# Mutating a minibinder against UPF0102 protein Rfer_3873

The target was UPF0102 protein Rfer_3873 from *Albidiferax ferrireducens*.

Target sequence: MAIPQIKTQVGTSKQAGDAAEESALRHLQQAGLRLLQRNYRTPGRGGGEIDLIMRAPDGTTVFVEVRQRANASHGGAAASISVTKQRRIIFAARHYLMRLREPPPCRFDVVTLECGVIQWLQAAFEAC

Starting binder sequence: MKSKYDILGEPILAIMSNPGLSFEKRKEYAKKARELLGPDHVEIFFKVRDKAIDKFKEKYGIDLSDWDELDKLSGISLEDQVEVVKESLKEALQ

Folding the sequences together gives this model.
Amino acid sequence: MAIPQIKTQVGTSKQAGDAAEESALRHLQQAGLRLLQRNYRTPGRGGGEIDLIMRAPDGTTVFVEVRQRANASHGGAAASISVTKQRRIIFAARHYLMRLREPPPCRFDVVTLECGVIQWLQAAFEAC
Amino acid sequence: MKSKYDILGEPILAIMSNPGLSFEKRKEYAKKARELLGPDHVEIFFKVRDKAIDKFKEKYGIDLSDWDELDKLSGISLEDQVEVVKESLKEALQ
């Protein structure tokens, strides 16, 4: 019996996004980062979100955006985060840090999964 | 004597709407808000932001929950923007 032709490669964006986030998390943990929180969201309308909040061995808090690209045809991979998306990530990061008594140093990383390859761009954009 | 509304209006506006605000200024404004509003200052900020979003939409037709509309604030004087935030803070604390 041949396997039924279904469009599973575009089946659910949520399942693909969850798998990419898990792969990114494992990659970062293997590099020595420790998970602090996942899927952080600010309250209210039109807020910000952060996919992963990690701690580097040097004590830096690392805010991670995970992106999955189906192919490489859409230009530069990790650095192609819109200004609006960067602003929302930064907003959420600053409010995460605001709840801490003594906020540590921070940075913003991007992890892309593109054609099965993980690329980790450290300090992909500036806000700290 | 300045009221807490007069002191916090511009800081809260900057936190909610100015992505270029430096991290040092952000920390300074958060400390000031903590001093004047107490330990619930973060929750109060999000209440104020939510009310201010409604008022900016009502008064100026600008939807600040849509981050692509932030640049439209440049069409409103800083004084008028701060007044919306001060009104929102007063309502949030009633």

All structures here were predicted, and every binding outcome was computed from them rather than measured.

## 1. A33L

A33L, in the binder's second helix, gave higher predicted affinity than the starting design. Ala33 had made no consistent contact with the target, whereas the longer leucine reached target Met98. Binder Phe45 also settled against Met98, and binder Arg26 gained a hydrogen bond to the backbone of target Arg94. Covering more of the nonpolar methionine probably explained the gain. This design became the parent.

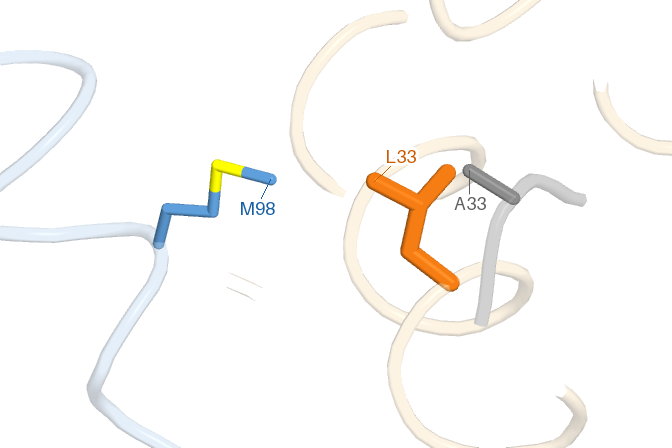
A33L beside target Met98, with the old side chain in gray, the new one in orange and the target in blue. Here and below, any dashes link polar atoms that lie close in one sampled model; the text goes by what most predictions agree on, which may be fewer bonds.

## 2. D68T

With D68T in the fourth helix, predicted affinity was essentially unchanged. Aspartate and threonine both only grazed target Thr84, so the negative charge seemed to contribute little here. Binder Arg26 lost its hydrogen bond to the target Arg94 backbone at no evident cost. The parent kept Asp68.

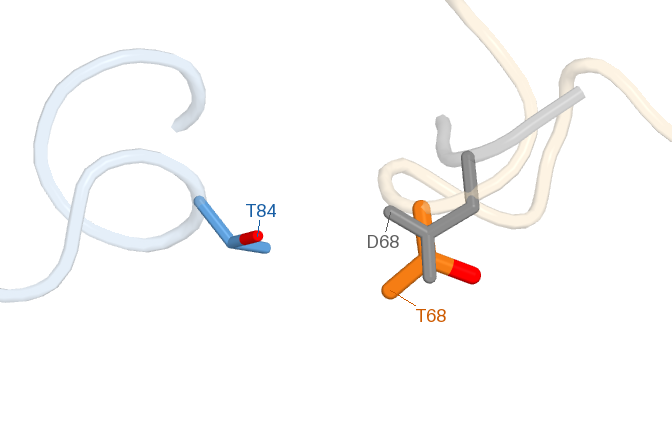
D68T next to target Thr84.

## 3. R49K

The predicted effect of R49K, in the third helix, was strongly negative, and the mutation was dropped. Binder Arg49 had hydrogen-bonded to the backbone of target Arg45 and Gly46 while resting against target Phe91. Lysine did the same, and binder Arg26 even gained contact with target Leu97, so the contacts did not explain the loss. Arginine's flat guanidinium group may have fitted between the loop and the aromatic ring better than lysine's compact amine.

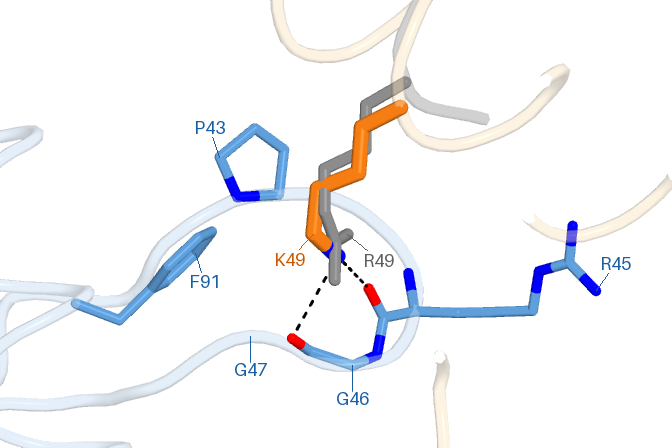
R49K among target Pro43, Arg45, Gly46, Gly47 and Phe91.

## 4. H41Y

H41Y, also in the third helix, made predicted affinity much lower. Histidine and tyrosine each lay against target Met98 and hydrogen-bonded to its backbone. Elsewhere, binder Phe23 gained contact with target Leu97, and binder Arg26 lost the bond that design 2 had shed harmlessly. Nothing here clearly accounted for the drop, though the larger ring may have been hard to accommodate. The parent retained His41.

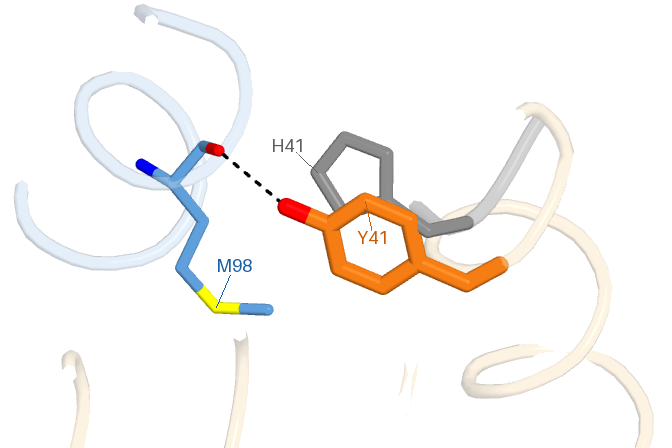
H41Y alongside target Met98.

## 5. E43Q

E43Q had a neutral predicted effect. Binder Glu43, in the third helix, had formed a salt bridge with target Arg99, while the uncharged glutamine found no lasting partner. Binder Phe23 gained contact with target Cys106, and binder Arg26 again lost its bond to target Arg94. Salt bridges open to water often yield little net benefit, which may have been the case here. The parent stayed as it was.

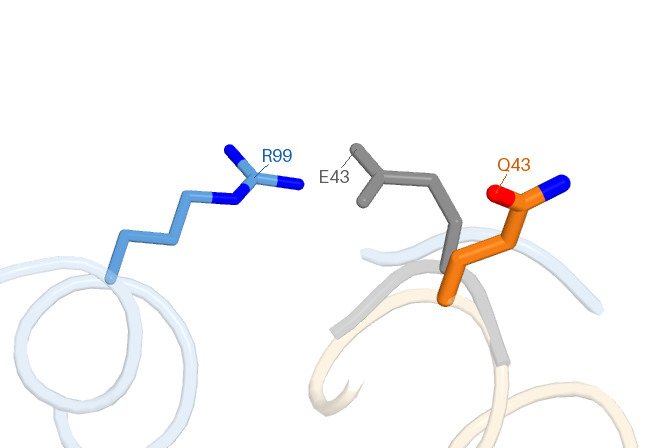
E43Q near target Arg99.

## 6. I15V+I53R

Predicted affinity was far lower for I15V+I53R, and neither mutation was kept. In the parent, Ile15 of the first helix lightly touched target Phe91, His95 and Met98, and Ile53 of the third helix lay against target Arg45. The mutant could not be placed reliably on the target, leaving no new contacts to interpret. An arginine beside target Arg45 could have caused charge repulsion, but its effect could not be separated from the shortening at binder position 15.

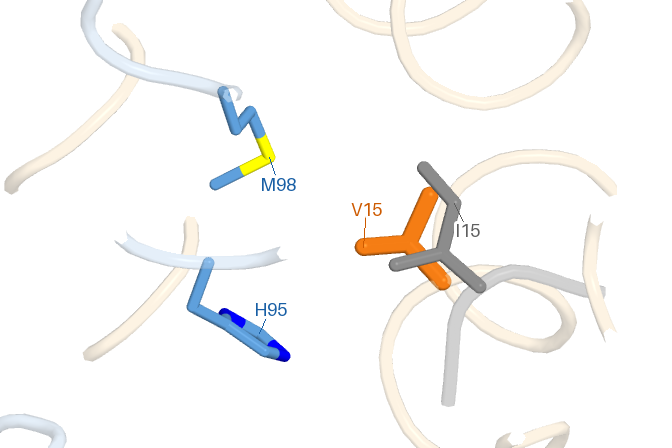
I15V with target His95 and Met98.

## 7. F46Y

F46Y, in the third helix, had a large negative predicted effect. Tyrosine preserved the phenylalanine's contacts with target Thr42, Pro43, Phe91 and His95, and added a hydrogen bond to His95. However, binder His41 lost its bond to the target Met98 backbone, and binder Glu43 lost its salt bridge to target Arg99. Burying a hydroxyl means stripping away its water, and that cost or a small shift of the helix may have outweighed the new bond. The parent kept Phe46.

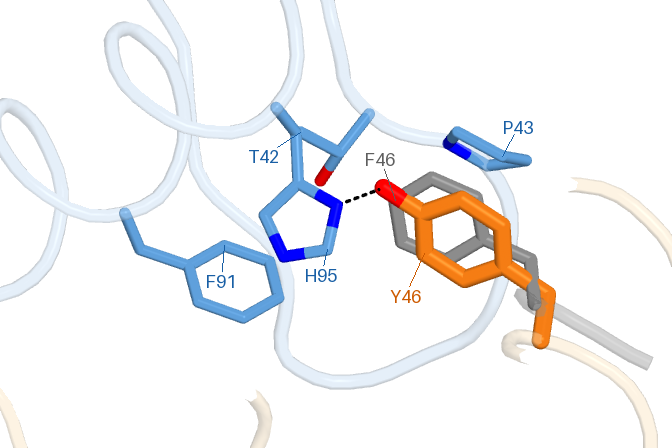
F46Y amid target Thr42, Pro43, Phe91 and His95.

## 8. L21W

L21W, in the loop after the first helix, left predicted affinity about level and was not adopted. Binder Leu21 had hydrogen-bonded through its backbone to target Arg94. Tryptophan lacked that bond and merely brushed target Cys128. The hydrogen bond from binder Arg26 and the salt bridge from binder Glu43 also disappeared. The loop apparently had room for a bulky ring but offered it little target surface to cover.

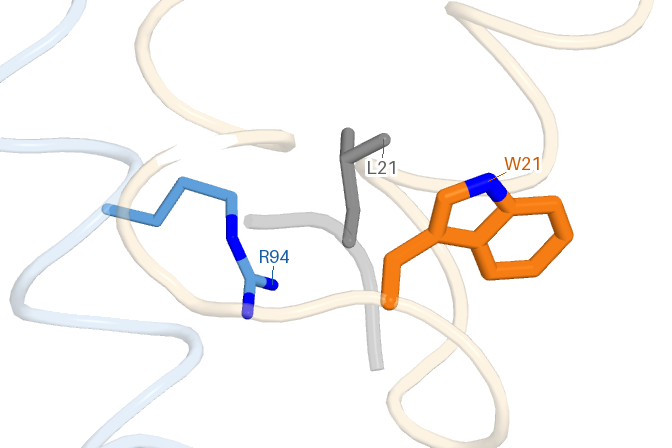
L21W shown with target Arg94.

## 9. R49I

R49I sent predicted affinity sharply lower. No dependable arrangement of the complex emerged to compare with the parent, where Arg49 held the backbone of target Arg45 and Gly46 and touched target Phe91. Isoleucine's short, branched side chain cannot donate hydrogen bonds. Together with R49K, this suggested that the site needed arginine's particular reach and bonding geometry, and Arg49 remained in the parent.

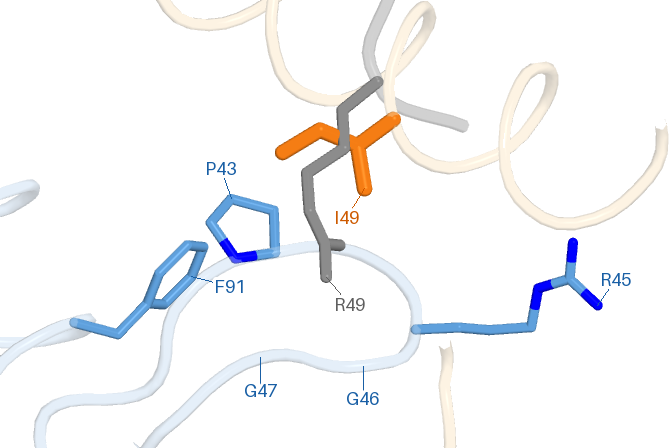
R49I with target Pro43, Arg45, Gly46, Gly47 and Phe91.

## 10. R34L

For R34L, in the second helix, the predicted effect was strongly negative. Binder Arg34 had sat close to target Arg101, so removing a like charge might have seemed helpful, yet the leucine variant gave no trustworthy model of the complex. The parent's contacts did not explain this. Arginine may have supported the binder's own fold or suited the nearby target backbone, and it was retained.

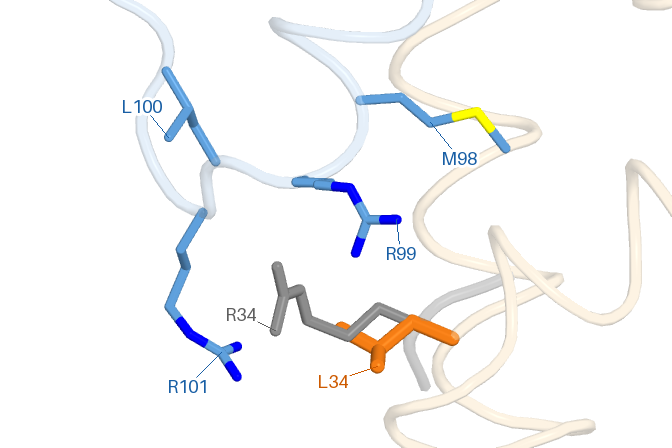
R34L near target Met98, Arg99, Leu100 and Arg101.

## 11. F45L

F45L made no appreciable difference to predicted affinity. From its place in the third helix, leucine met target His95 and Met98 just as phenylalanine had, although binder Arg26 lost its bond to the target Arg94 backbone. Nonpolar bulk seemed sufficient here, with no need for an aromatic ring. The mutation was not carried forward.

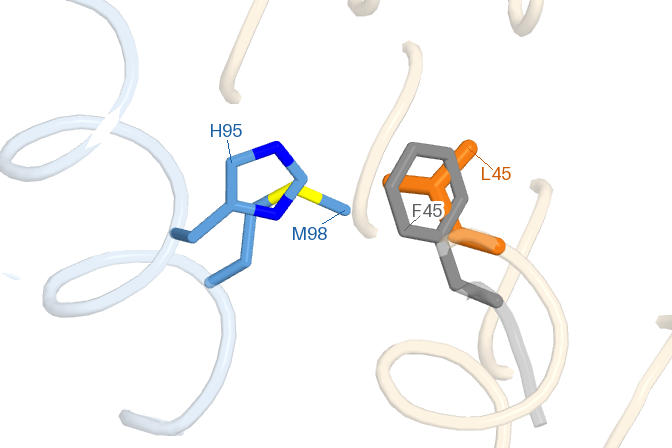
F45L facing target His95 and Met98.

## 12. D50E

D50E, in the third helix, had a positive predicted effect. Binder Asp50 had engaged target Arg45 through a salt bridge and a hydrogen bond from its own backbone. Glutamate kept these, added a hydrogen bond to the Arg45 backbone and lay against target Gly44. Its extra methylene probably let the same charge reach further along the target loop.

Binder Trp67 also gained contact with target Gly47, while binder Leu21 and Arg26 lost their hydrogen bonds to target Arg94. This design, carrying A33L+D50E, became the parent.

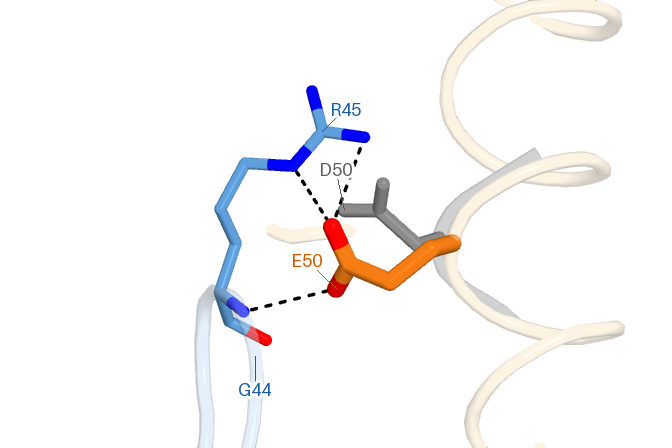
D50E beside target Gly44 and Arg45.

## 13. K27W

Predicted affinity held steady with K27W in the second helix. Binder Lys27 had touched target Pro103, and tryptophan spread across target Arg101, Glu102 and Pro103, while binder Arg49 lost contact with target Phe91. The broader footprint may have brought little because this stretch of target loop is largely charged, a poor match for a big hydrophobic ring. The parent kept Lys27.

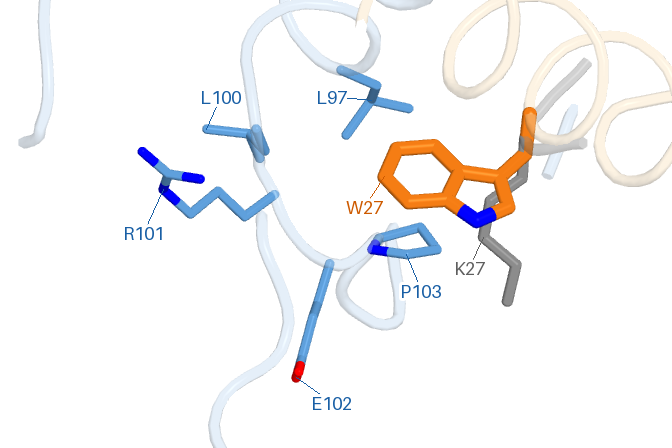
K27W with target Leu97, Leu100, Arg101, Glu102 and Pro103.

## 14. V42I

V42I, in the third helix, lowered predicted affinity and was set aside. Both side chains sat against target Met98 and Arg99, but their surroundings changed. Binder Ile15 lost contact with Met98, and binder His41 lost its bond to that residue's backbone.

Meanwhile, binder Asn18 and Leu21 gained backbone hydrogen bonds to target Arg94, binder Pro19 met target Arg87, and the charge of binder Arg26 no longer sat near Arg94. The extra carbon may have wedged the binder away from Met98, costing more than these gains returned.

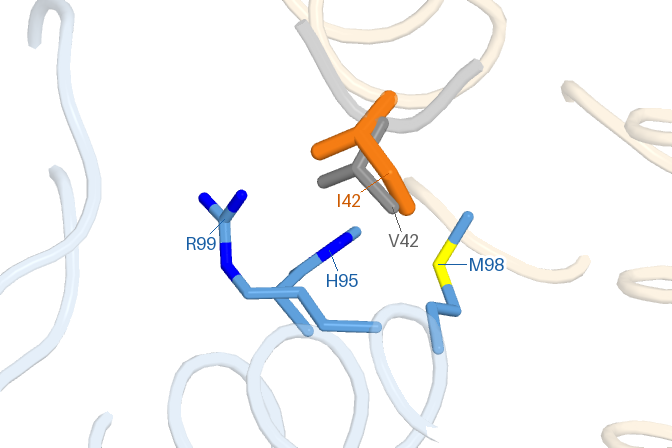
V42I facing target His95, Met98 and Arg99.

## 15. D68G

The predicted effect of D68G was neutral. In this parent, Asp68 of the fourth helix only skimmed target Arg87, and glycine made no persistent contact. As with D68T, the side chain appeared dispensable, even though glycine tends to destabilize helices. The parent was unchanged.

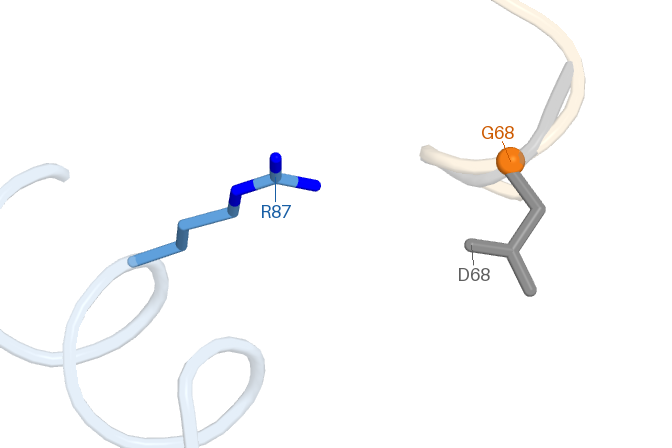
D68G near target Arg87.

## 16. R26F+F45M

R26F+F45M gave higher predicted affinity. Binder Arg26, in the second helix, had leaned on target Arg94, bringing positive charges together. Phenylalanine kept that contact without the charge and also covered target Leu97 and Met98. In the third helix, binder Met45 took over the contacts of Phe45 with target His95 and Met98.

The backbones of binder Ile15 and Asn18 gained hydrogen bonds to target Arg94, and binder Pro19 met target Arg87. Binder Ala30, Phe46 and Glu50 lost contact with target Met98, Phe91 and Gly44, respectively. Replacing repulsion with nonpolar contact was a plausible reason for the gain, but neither mutation was tested alone, so the credit belonged to the pair. Both entered the parent.

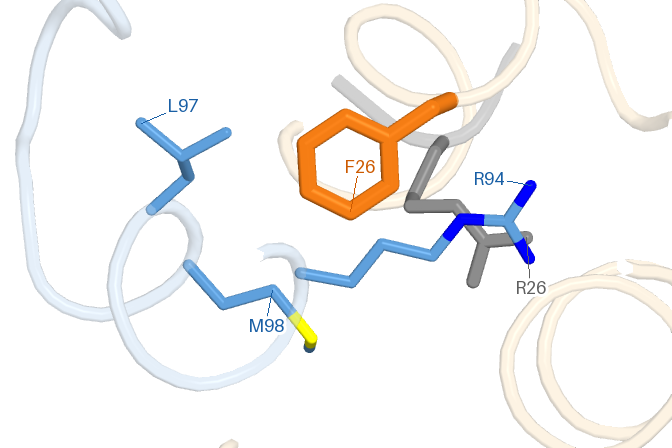
R26F with target Arg94, Leu97 and Met98.

## 17. S3D+D68E

S3D+D68E left predicted affinity much the same, and neither mutation was adopted. Binder position 3, in the N-terminal loop, had no regular target partner as either serine or aspartate. Binder Asp68 had hydrogen-bonded to target Thr84 in this parent, whereas glutamate simply rested against it. Binder Phe46 regained target Phe91, and binder Arg34 stopped packing against target Arg101. The result fitted the earlier tolerance at position 68.

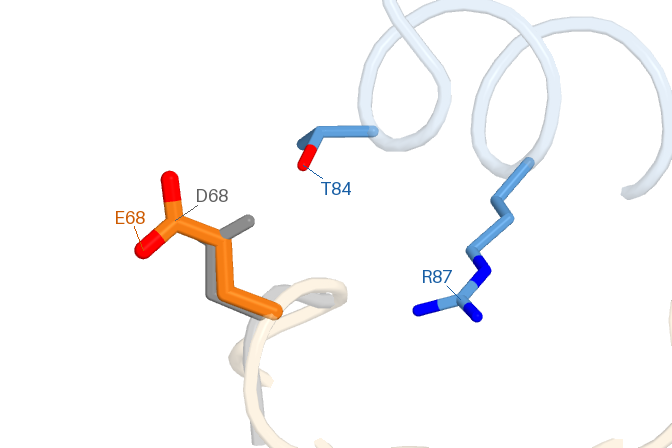
D68E beside target Thr84 and Arg87.

## 18. D6E+L33M

No clear change in predicted affinity followed D6E+L33M. Neither acidic residue at binder position 6, in the first helix, engaged the target consistently. Binder Leu33 by now made only glancing contact with target Met98, and methionine met it more fully. With binder Phe26 already covering Met98, further contact may have had little to add. The parent took neither mutation.

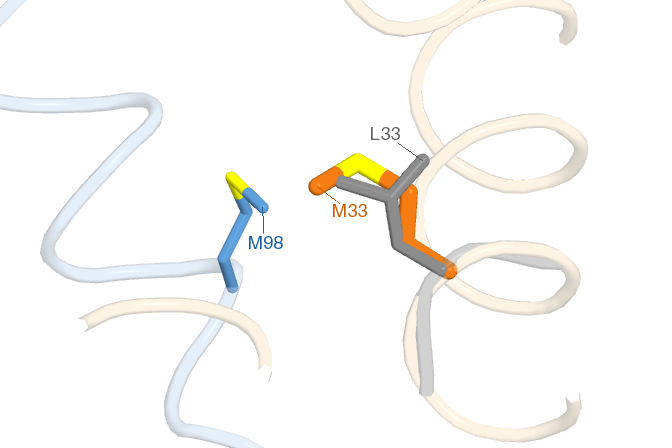
L33M next to target Met98.

## 19. K27R

K27R, in the second helix, was neutral in its predicted effect and was not kept. Arginine preserved lysine's contact with target Pro103, hydrogen-bonded to its backbone and formed a salt bridge with target Glu102. Binder Arg34, however, no longer lay against target Arg101. As with K27W, extra contacts along this loop brought no predicted benefit, perhaps because water served its charged groups about as well.

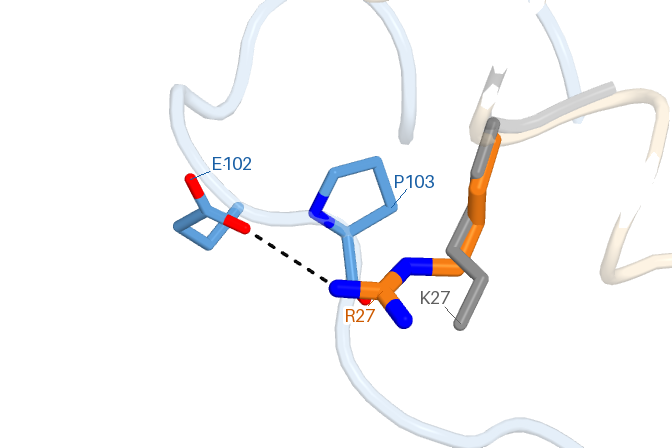
K27R alongside target Glu102 and Pro103.

## The final design

The best design was design 16, carrying R26F+A33L+F45M+D50E. Its predicted affinity was far higher than that of the starting design, and its interface was modelled with confidence.

Final binder sequence: MKSKYDILGEPILAIMSNPGLSFEKFKEYAKKLRELLGPDHVEIMFKVREKAIDKFKEKYGIDLSDWDELDKLSGISLEDQVEVVKESLKEALQ

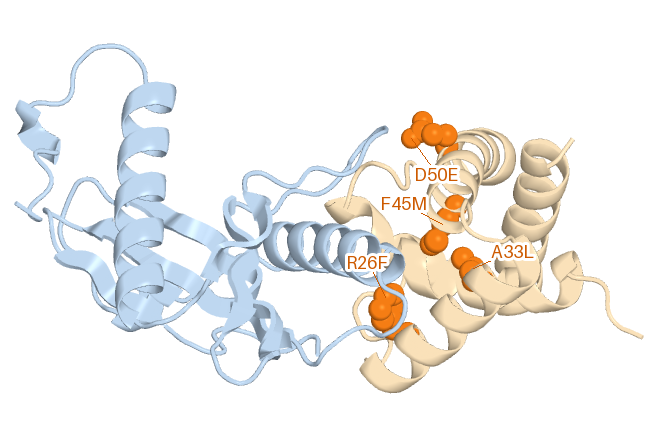
The whole final complex, with the target in pale blue, the binder in pale orange and the side chains that differ from the start as orange spheres.

## What this target wants from a binder

At the target loop from Thr42 to Gly47, the predictions favored precisely fitted side chains on the binder's third helix: arginine at 49 to bond with the loop's backbone, glutamate at 50 to reach target Arg45, and phenylalanine at 46 between the loop and target His95. Binder Ile53, Asp54 and Ser65 also surrounded Arg45, and binder Trp67 linked the loop to target Arg87, Arg88 and Phe91, although none of these binder residues was varied alone.

Around target Arg94, Leu97 and Met98, the predictions favored nonpolar cover of suitable size. On the binder, that meant leucine or methionine at 33, Phe26 together with Met45, and valine rather than isoleucine at 42. They also favored keeping binder Arg34 and His41, both of which bonded to the target Met98 backbone in the final model.

The predictions argued against lysine or isoleucine at binder position 49, tyrosine at 41 or 46, leucine at 34, and the I15V+I53R pair. Binder positions 21, 27, 43 and 68 tolerated the substitutions tried without benefiting from them. Overall, the models appeared to favor a close fit around target Arg45 and Met98 over extra contacts at the edges of the interface.